The target was a DUF6388 family protein from Pantoea eucalypti, and the sequence shown may be only one domain of it: MTKKELNYIELGIEEFKKHHPSLVEGLASRAKNEADSLGLGVQEYHEHLILNAYTDKLSKEGIQNILEYHVTKYEKNPVRAREVITEYHKGQADALGMSWEEYKILNRF
The binder was a nanobody, numbered straight along its chain, and it started as: QVQLVESGGALVQPGGSLRLSCAASGFDLFLSISRWYRQAPGKEREWVAGMSFLSGSTSYEDSVKGRFTISRDDARNTVYLQMNSLKPEDTAVYYCNVLKDKNYWGQGTQVTVSS

This is the structural model for those sequences.
Amino acid sequence: MTKKELNYIELGIEEFKKHHPSLVEGLASRAKNEADSLGLGVQEYHEHLILNAYTDKLSKEGIQNILEYHVTKYEKNPVRAREVITEYHKGQADALGMSWEEYKILNRF
Amino acid sequence: QVQLVESGGALVQPGGSLRLSCAASGFDLFLSISRWYRQAPGKEREWVAGMSFLSGSTSYEDSVKGRFTISRDDARNTVYLQMNSLKPEDTAVYYCNVLKDKNYWGQGTQVTVSS
Repeated sequence: MTKKELNYIELGIEEFKKHHPSLVEGLASRAKNEADSLGLGVQEYHEHLILNAYTDKLSKEGIQNILEYHVTKYEKNPVRAREVITEYHKGQADALGMSWEEYKILNRF
Repeated sequence: QVQLVESGGALVQPGGSLRLSCAASGFDLFLSISRWYRQAPGKEREWVAGMSFLSGSTSYEDSVKGRFTISRDDARNTVYLQMNSLKPEDTAVYYCNVLKDKNYWGQGTQVTVSS
């Protein structure tokens, strides 16, 4: 996953944090108490706990592809949104050692 | 249910290379913190390498820095540890660890470096 793709997901995380300030604060206390035993920085673990809470919420709402959801939601230009999603899938094809044409057939593009 | 399965451990000569794999099922690795630990006979389990999704950063224990590389293949939902320039002191059982809602551990894979 590229940095540009992560930026769309980070927008969703920031919106989630803005709308759930009590949850974010409660997770900060948990992170402070637990991070050392896990070998993590407090801030790093806090951000991980927020991510888990957010992705659990999305899962309960039936969202299956987190990247496509966020690109669709936050990229206002639909042509650009399709390009971002296509670039992601081309990267997946490369990681699998597939040609783009094989990947498209198997994933119904 | 989260499951982690390590593979790739073998007997190698000093200076050799191995690649360990940790295949995950039950969640996406890209949303988690992935780590490798090792345990030599009669010693405590020690952290070796880590990879965080949010920071995108990798980190290594000093004795493996420059020789070991942690990486991730999101399409295969797999974490790797590439081990180069292996030394007898690298002999251990290597464990995959993934932090999601809690710590998940694999069963371990044996690496033996013997002259």
Both the structures and the changes in binding described here were computed, and none was measured.

We began with three changes: leucine in place of Asp28, proline in place of Ile33 and tryptophan in place of Phe53. The modeled complex suggested that this trio, versus the reference, loosened binding to the target, so the starting design stayed. Ile33, in the first binding loop, had packed against the target's Leu40 and His48, and Phe53, in the second, against its Leu51. Asp28 had no steady contact. No reliable placement emerged for the new side chains. Proline is rigid and smaller than isoleucine, which may have hurt, but the three were not separated.

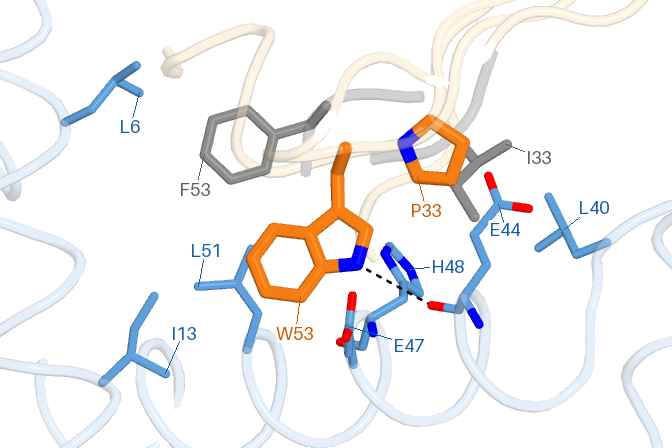
Proline in place of Ile33 and tryptophan in place of Phe53, with the old side chains in gray, the new ones in orange and target residues including Leu40, His48 and Leu51 in blue. Here and below, any dashes link polar atoms that lie close in one sampled model; a bond that most other predictions lack is treated as absent in the text.

Next came glycine in place of Phe30, proline in place of Ile33 and proline in place of Ser52. Probably, this left the binder binding the target less tightly, and the reference was kept. Phe30, in the first loop, had packed on the target's Met1 and Ile9, and glycine has no side chain to do that. Ile33 lost its modeled packing again, while Ser52, in the second loop, had only grazed the target's Glu44. The blame can't be divided among them.

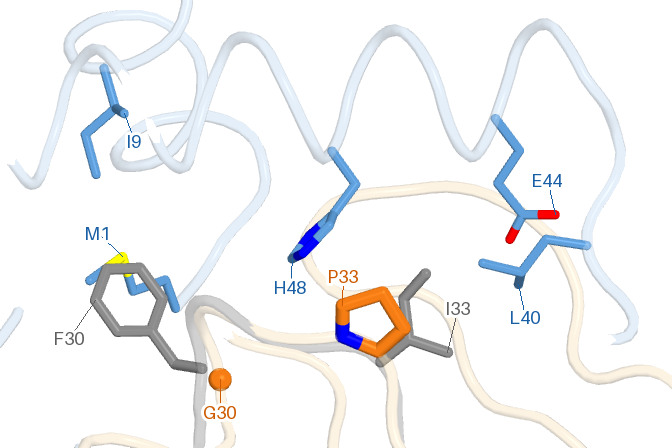
Proline in place of Ile33 and glycine in place of Phe30, near the target's Met1, Ile9, Leu40 and His48.

What was modeled in the third variant was isoleucine in place of Arg35, tyrosine in place of Leu54 and methionine in place of Leu99, and it appeared to impair binding to the target. The reference stood. The side chain of Arg35 had hydrogen-bonded to the backbone of the target's Leu38, which isoleucine can't do; that is one plausible cost. Leu54 had packed on the target's Leu51. Leu99, in the third loop, had packed on Tyr45 and His48, with its own backbone also bonding to His48. None of these contacts could be confirmed in the variant.

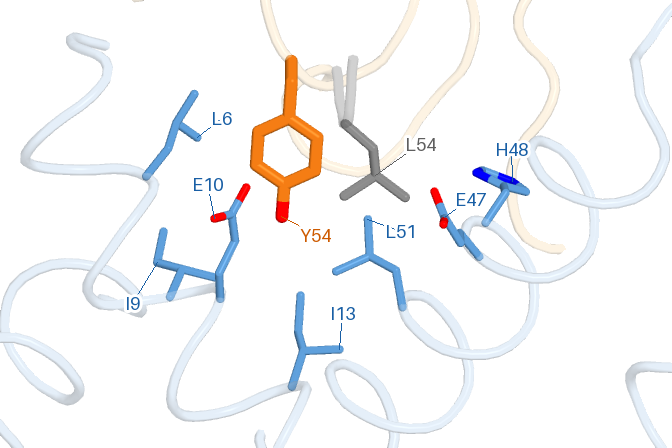
Tyrosine in place of Leu54, laid onto the earlier design's pose, near the target's Leu6, Ile13, Glu47 and Leu51.

With serine in place of Arg35, glycine in place of Ser52 and leucine in place of Phe53, the binder was predicted to hold the target less firmly, and we went on from the same reference. Serine is polar but much shorter than arginine, so it may not have reached the Leu38 backbone. Leucine kept position 53 greasy but gave up the aromatic ring that had sat on the target's Leu51. Ser52 had offered little contact to lose. Which change mattered most stayed open.

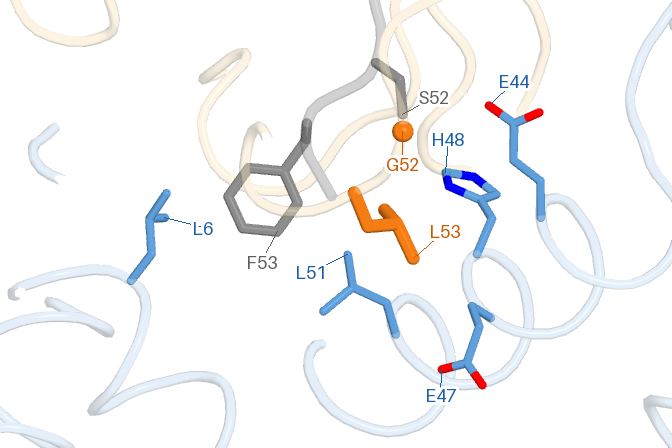
Leucine in place of Phe53 and glycine in place of Ser52, near the target's Leu6, Glu44, Glu47 and Leu51.

Then we had glutamate in place of Leu31, asparagine in place of Leu54 and tyrosine in place of Leu99. This mutant was expected to bind the target less avidly than the reference, which remained in place. Leu31, in the first loop, had packed on the target's Leu51, Thr55 and Ile66, and Leu54 on Leu51. Putting a charge and a polar amide into such greasy surroundings probably cost something. Tyrosine at 99 was bulkier than the leucine that had met Tyr45 and His48, but its own effect was hidden.

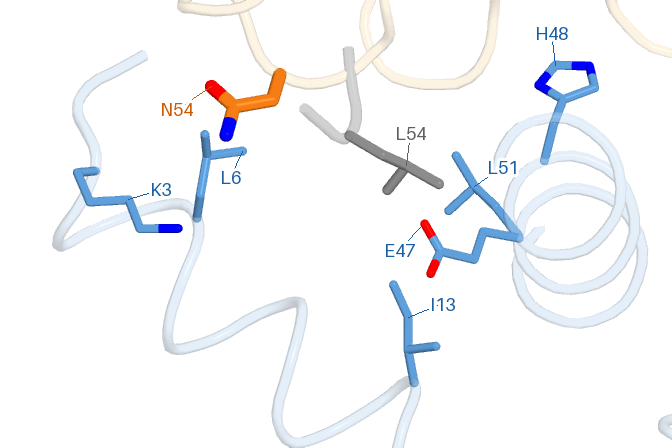
Asparagine in place of Leu54, laid onto the earlier design's pose, near the target's Leu6, Ile13, Glu47 and Leu51.

The following variant carried arginine in place of Leu31, threonine in place of Ile33 and asparagine in place of Arg35. The modeled complex suggested that these changes, versus the reference, loosened binding to the target, and they were dropped. All three sat in the first loop. Two greasy side chains became charged or polar, and the arginine that had bonded to the Leu38 backbone became a shorter amide. A loss of greasy packing is a fair guess, though not a proven one.

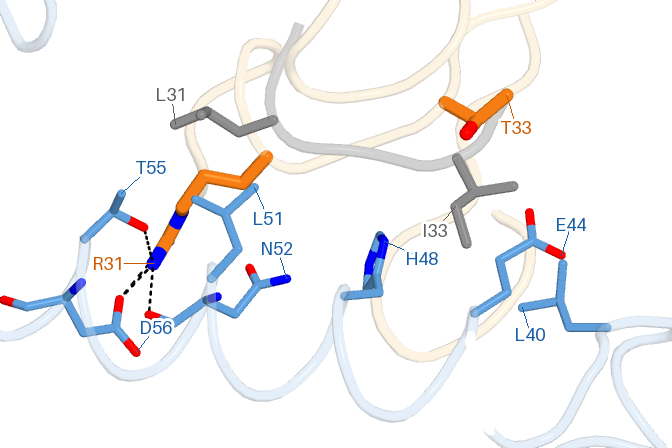
Arginine in place of Leu31 and threonine in place of Ile33, near the target's Leu40, His48, Leu51 and Asp56.

A gentler-looking set was valine in place of Ser32, valine in place of Ile33 and alanine in place of Ser52. Probably, it left the binder binding the target less tightly, so the reference didn't move. Valine is only slightly smaller than isoleucine, and may have filled the space by the target's Leu40 and His48 less well. Ser32 and Ser52 had merely brushed His48 and Glu44, so the contacts said little about their share.

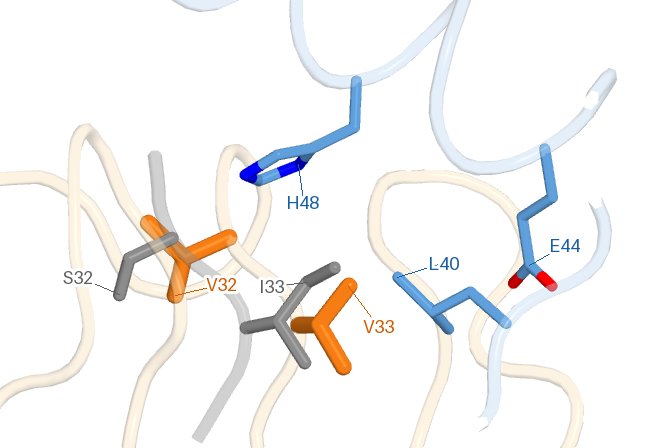
Valine in place of Ile33 and valine in place of Ser32, near the target's Leu40, Glu44 and His48.

What was modeled next was aspartate in place of Phe30, alanine in place of Ser32 and glycine in place of Asn103, and it appeared to impair binding to the target. The reference held its place. Phe30 had packed on the target's Met1 and Ile9, where a small charged side chain is a poor substitute for a ring. Ser32 and Asn103, the latter in the third loop, had made only slight contact with His48 and Leu38. Position 30 was the likelier source of trouble, but it wasn't tested alone.

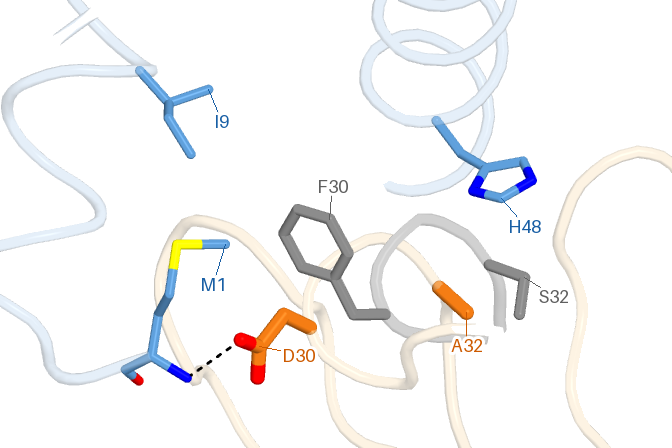
Aspartate in place of Phe30 and alanine in place of Ser32, near the target's Met1, Ile9 and His48.

With arginine in place of Ser52, glutamate in place of Leu99 and leucine in place of Asp101, the binder was predicted to hold the target less firmly, and the reference was retained. Leu99 had packed on Tyr45 and His48, and a charged side chain probably suited that spot poorly. Asp101, also in the third loop, had only skimmed the target's Asn52. No dependable new contact showed up for any of the three.

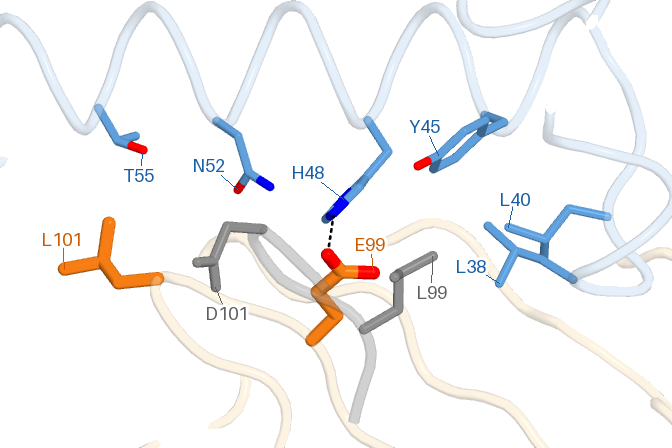
Glutamate in place of Leu99 and leucine in place of Asp101, near the target's Tyr45, His48, Asn52 and Thr55.

Now a single change: asparagine in place of Leu31. This mutant was expected to bind the target less avidly than the reference, which we kept. With nothing else altered, the predicted loss belonged to position 31. Leucine there had packed on Leu51, Thr55 and Ile66 of the target, and asparagine, being polar, presumably couldn't replace that greasy contact.

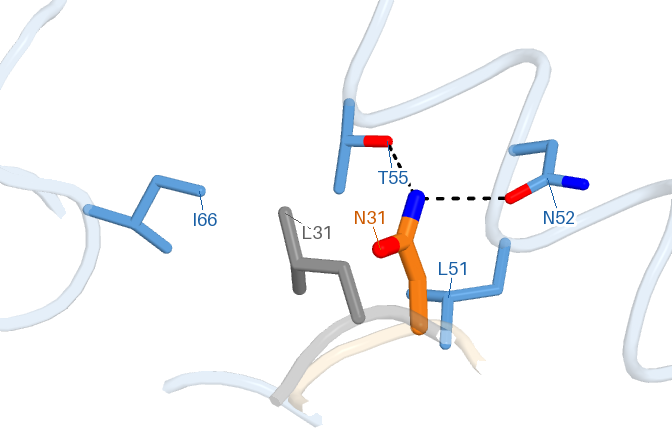
Asparagine in place of Leu31, near the target's Leu51, Asn52, Thr55 and Ile66.

Another single change put arginine in place of Asp101. The modeled complex suggested that this, versus the reference, tightened binding to the target by a large margin, and it became the new reference. Asp101 had barely met the target's Asn52. Arg101 formed a hydrogen bond with Thr55 and a salt bridge with Asp56. The likely reason is charge: a positive side chain attracts the target's Asp56, where a negative one would repel it.

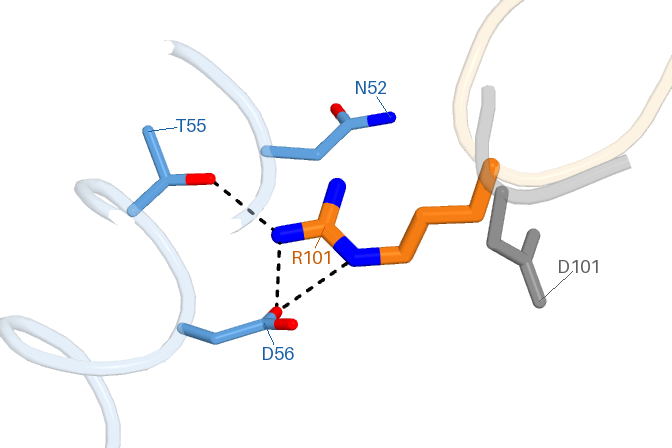
Arginine in place of Asp101, near the target's Asn52, Thr55 and Asp56.

On that new background we had tyrosine in place of Phe30, leucine in place of Arg35 and arginine in place of Lys100. Probably, this left the binder binding the target much less tightly, and the Arg101 design stayed. Phe30 now packed on Met1, Ile9 and Ile66, and Arg35 touched Leu40 besides bonding to the Leu38 backbone. Leucine can't make that bond, which may explain part of the drop. Lys100 had used its backbone, not its side chain, to bond with His48 and Asn52, so its role was harder to read.

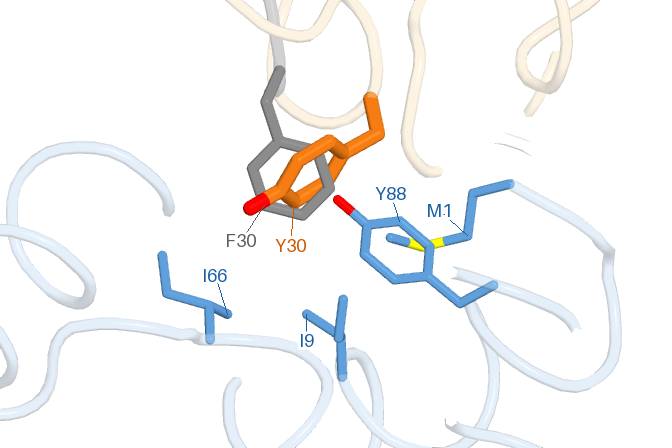
Tyrosine in place of Phe30, near the target's Met1, Ile9, Ile66 and Tyr88.

Then glutamate went in alone, in place of Ile33. What was modeled in this case appeared to impair binding to the target severely, and the reference was unchanged. Ile33 had packed on Leu40, Glu44 and His48. A negative charge beside the target's own Glu44, in a spot that had held a greasy side chain, was probably unfavorable. Here the predicted loss could be assigned to one position.

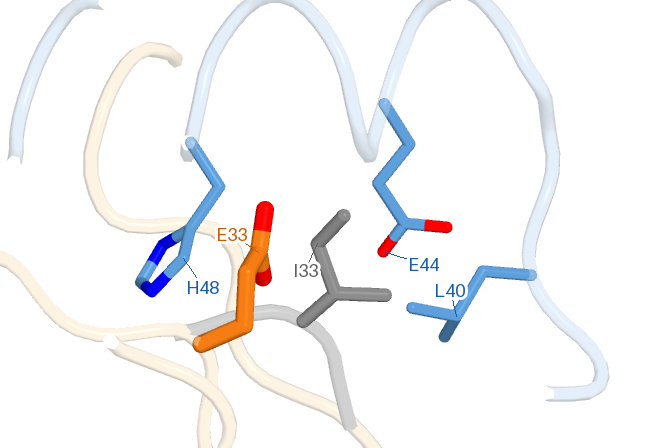
Glutamate in place of Ile33, near the target's Leu40, Glu44 and His48.

With valine in place of Phe30, valine in place of Leu54 and alanine in place of Leu99, the binder was predicted to hold the target far less firmly, so the reference carried on. All three side chains stayed greasy but shrank. Phe30 had covered Met1, Ile9 and Ile66, Leu54 had leaned on Glu47, and Leu99 had met Tyr45 and His48. Lost bulk is the simplest inference, shared among the three.

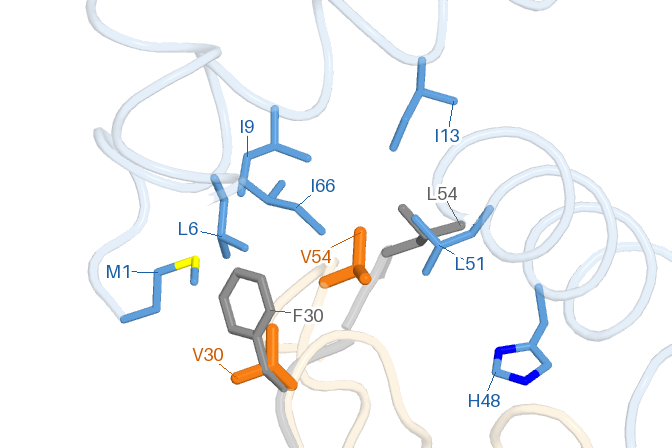
Valine in place of Leu54 and valine in place of Phe30, laid onto the earlier design's pose, near the target's Met1, Ile9, Leu51 and Ile66.

Next were asparagine in place of Ser52, lysine in place of Leu54 and isoleucine in place of Leu99. This mutant was expected to bind the target about as well as the reference, which was kept. Asn52 still only grazed Glu44. Lys54 formed a salt bridge with Glu47, while Ile99 packed on Leu38 and Leu40 instead of Tyr45 and His48. Phe53 gained packing on Ile13, and Ile33 lost its contact with Glu44. Gains and losses may simply have offset each other.

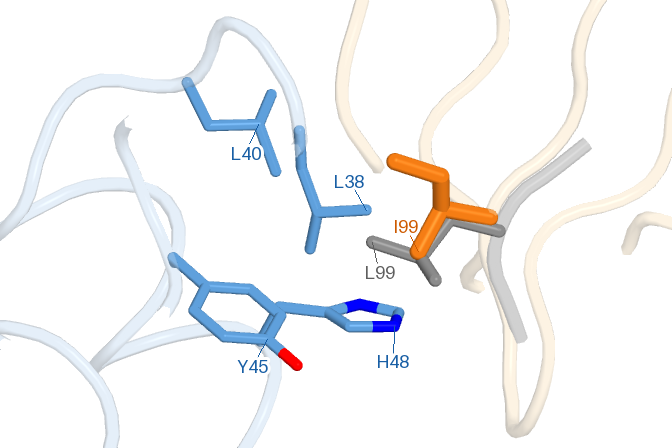
Isoleucine in place of Leu99, near the target's Leu38, Leu40, Tyr45 and His48.

We then looked at tyrosine in place of Leu31, glycine in place of Ser32 and arginine in place of Ser52. The modeled complex suggested that this set, versus the reference, loosened binding to the target, and it was set aside. Yet Tyr31 packed on His48, Leu51, Asn52 and Thr55 and hydrogen-bonded to Asn52, and Arg52 formed a salt bridge with Glu44. Meanwhile Phe53 lost its packing on Leu6 and Leu51, and Leu54 swapped Glu47 for Leu6. The contacts alone didn't explain the result.

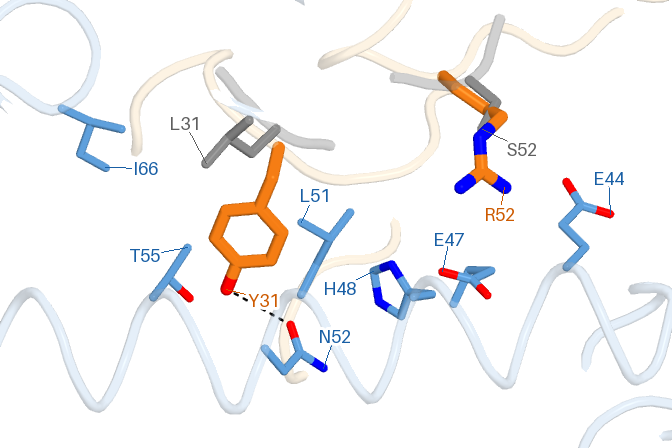
Tyrosine in place of Leu31 and arginine in place of Ser52, near the target's Glu44, His48, Leu51 and Asn52.

After that came tyrosine in place of Leu54, serine in place of Leu99 and serine in place of Lys100. Probably, this left the binder binding the target much less tightly, and the reference survived. Serine is small and polar, a likely poor stand-in for the leucine that had packed on Tyr45 and His48. Leu54 had touched Glu47, and Lys100 had bonded through its backbone to His48 and Asn52. Again, the shares couldn't be separated.

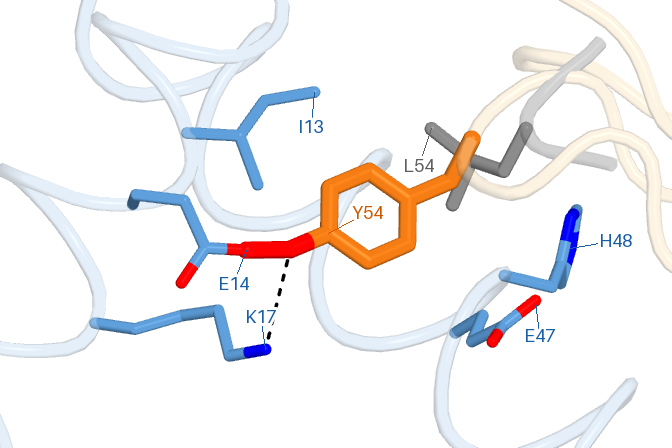
Tyrosine in place of Leu54, near the target's Ile13, Glu14, Lys17 and Glu47.

The next variant had isoleucine in place of Leu29, asparagine in place of Ser52 and phenylalanine in place of Leu54. What was modeled here appeared to enhance binding to the target, and it became the reference. Position 29 had no steady contact before or after. Asn52 now hydrogen-bonded to Glu44. Phe54 exchanged Glu47 for Leu6, Ile9, Glu10, Ile13 and Leu51, although Phe53 gave up Leu51. A large aromatic side chain on a mostly greasy patch probably helped, but the three changes came together.

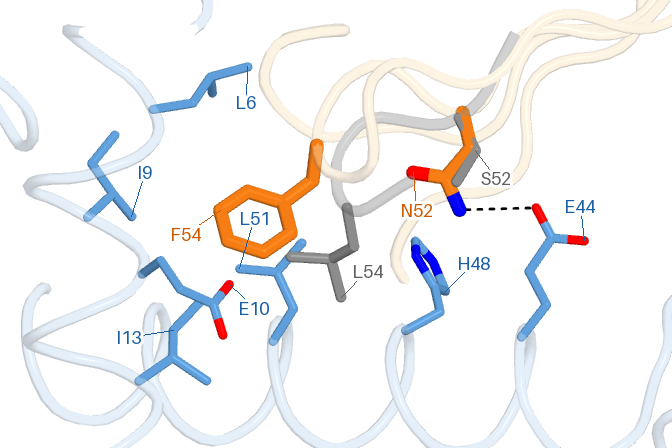
Phenylalanine in place of Leu54 and asparagine in place of Ser52, near the target's Leu6, Ile9, Ile13, Glu44 and Leu51.

That was the last variant, and so the overall best: the starting nanobody with Ile29, Asn52, Phe54 and Arg101. It was predicted to bind far better than the start, with moderate confidence in its modeled interface. Its sequence was: QVQLVESGGALVQPGGSLRLSCAASGFDIFLSISRWYRQAPGKEREWVAGMNFFSGSTSYEDSVKGRFTISRDDARNTVYLQMNSLKPEDTAVYYCNVLKRKNYWGQGTQVTVSS

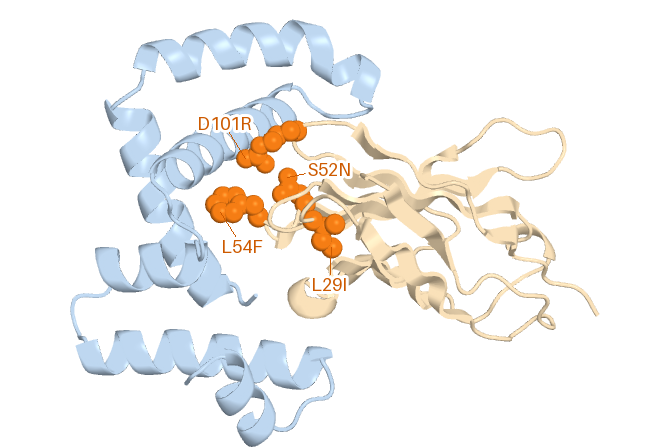
The whole final complex, with the target in pale blue, the binder in pale orange and the side chains that differ from the start as orange spheres.

So what did this target want from a binder, as far as the predictions went? The clearest preference was for a positive side chain at 101, where arginine alone gave a large predicted gain beside the target's Asp56. Positions 31 and 33 favored greasy side chains: asparagine alone at 31 and glutamate alone at 33 were both predicted to weaken binding, and every other replacement there came in a losing set.

At 54, phenylalanine came with a predicted gain over Leu6, Ile9, Ile13 and Leu51. Tyrosine appeared there in two losing sets, so being aromatic may not be enough. Asparagine at 52 looked acceptable and could bond to Glu44, whereas arginine's salt bridge there didn't rescue the set it came in.

The predictions also favored keeping Phe30 and Phe53 for packing, and Arg35 for its bond to the Leu38 backbone, though none of these was tested alone. Position 99 seemed to want a mid-sized greasy side chain: leucine was best supported, and isoleucine came in a set that broke even. Lys100 contacted the target through its backbone, and both sets that changed it fell sharply, so leaving it alone was the cautious choice.

What to avoid, then, was polar or charged side chains at 31 and 33, negative charge near Glu44 or Asp56, and judging a change by its new contacts alone. The tyrosine at 31 gained several, in a set still predicted to bind less well.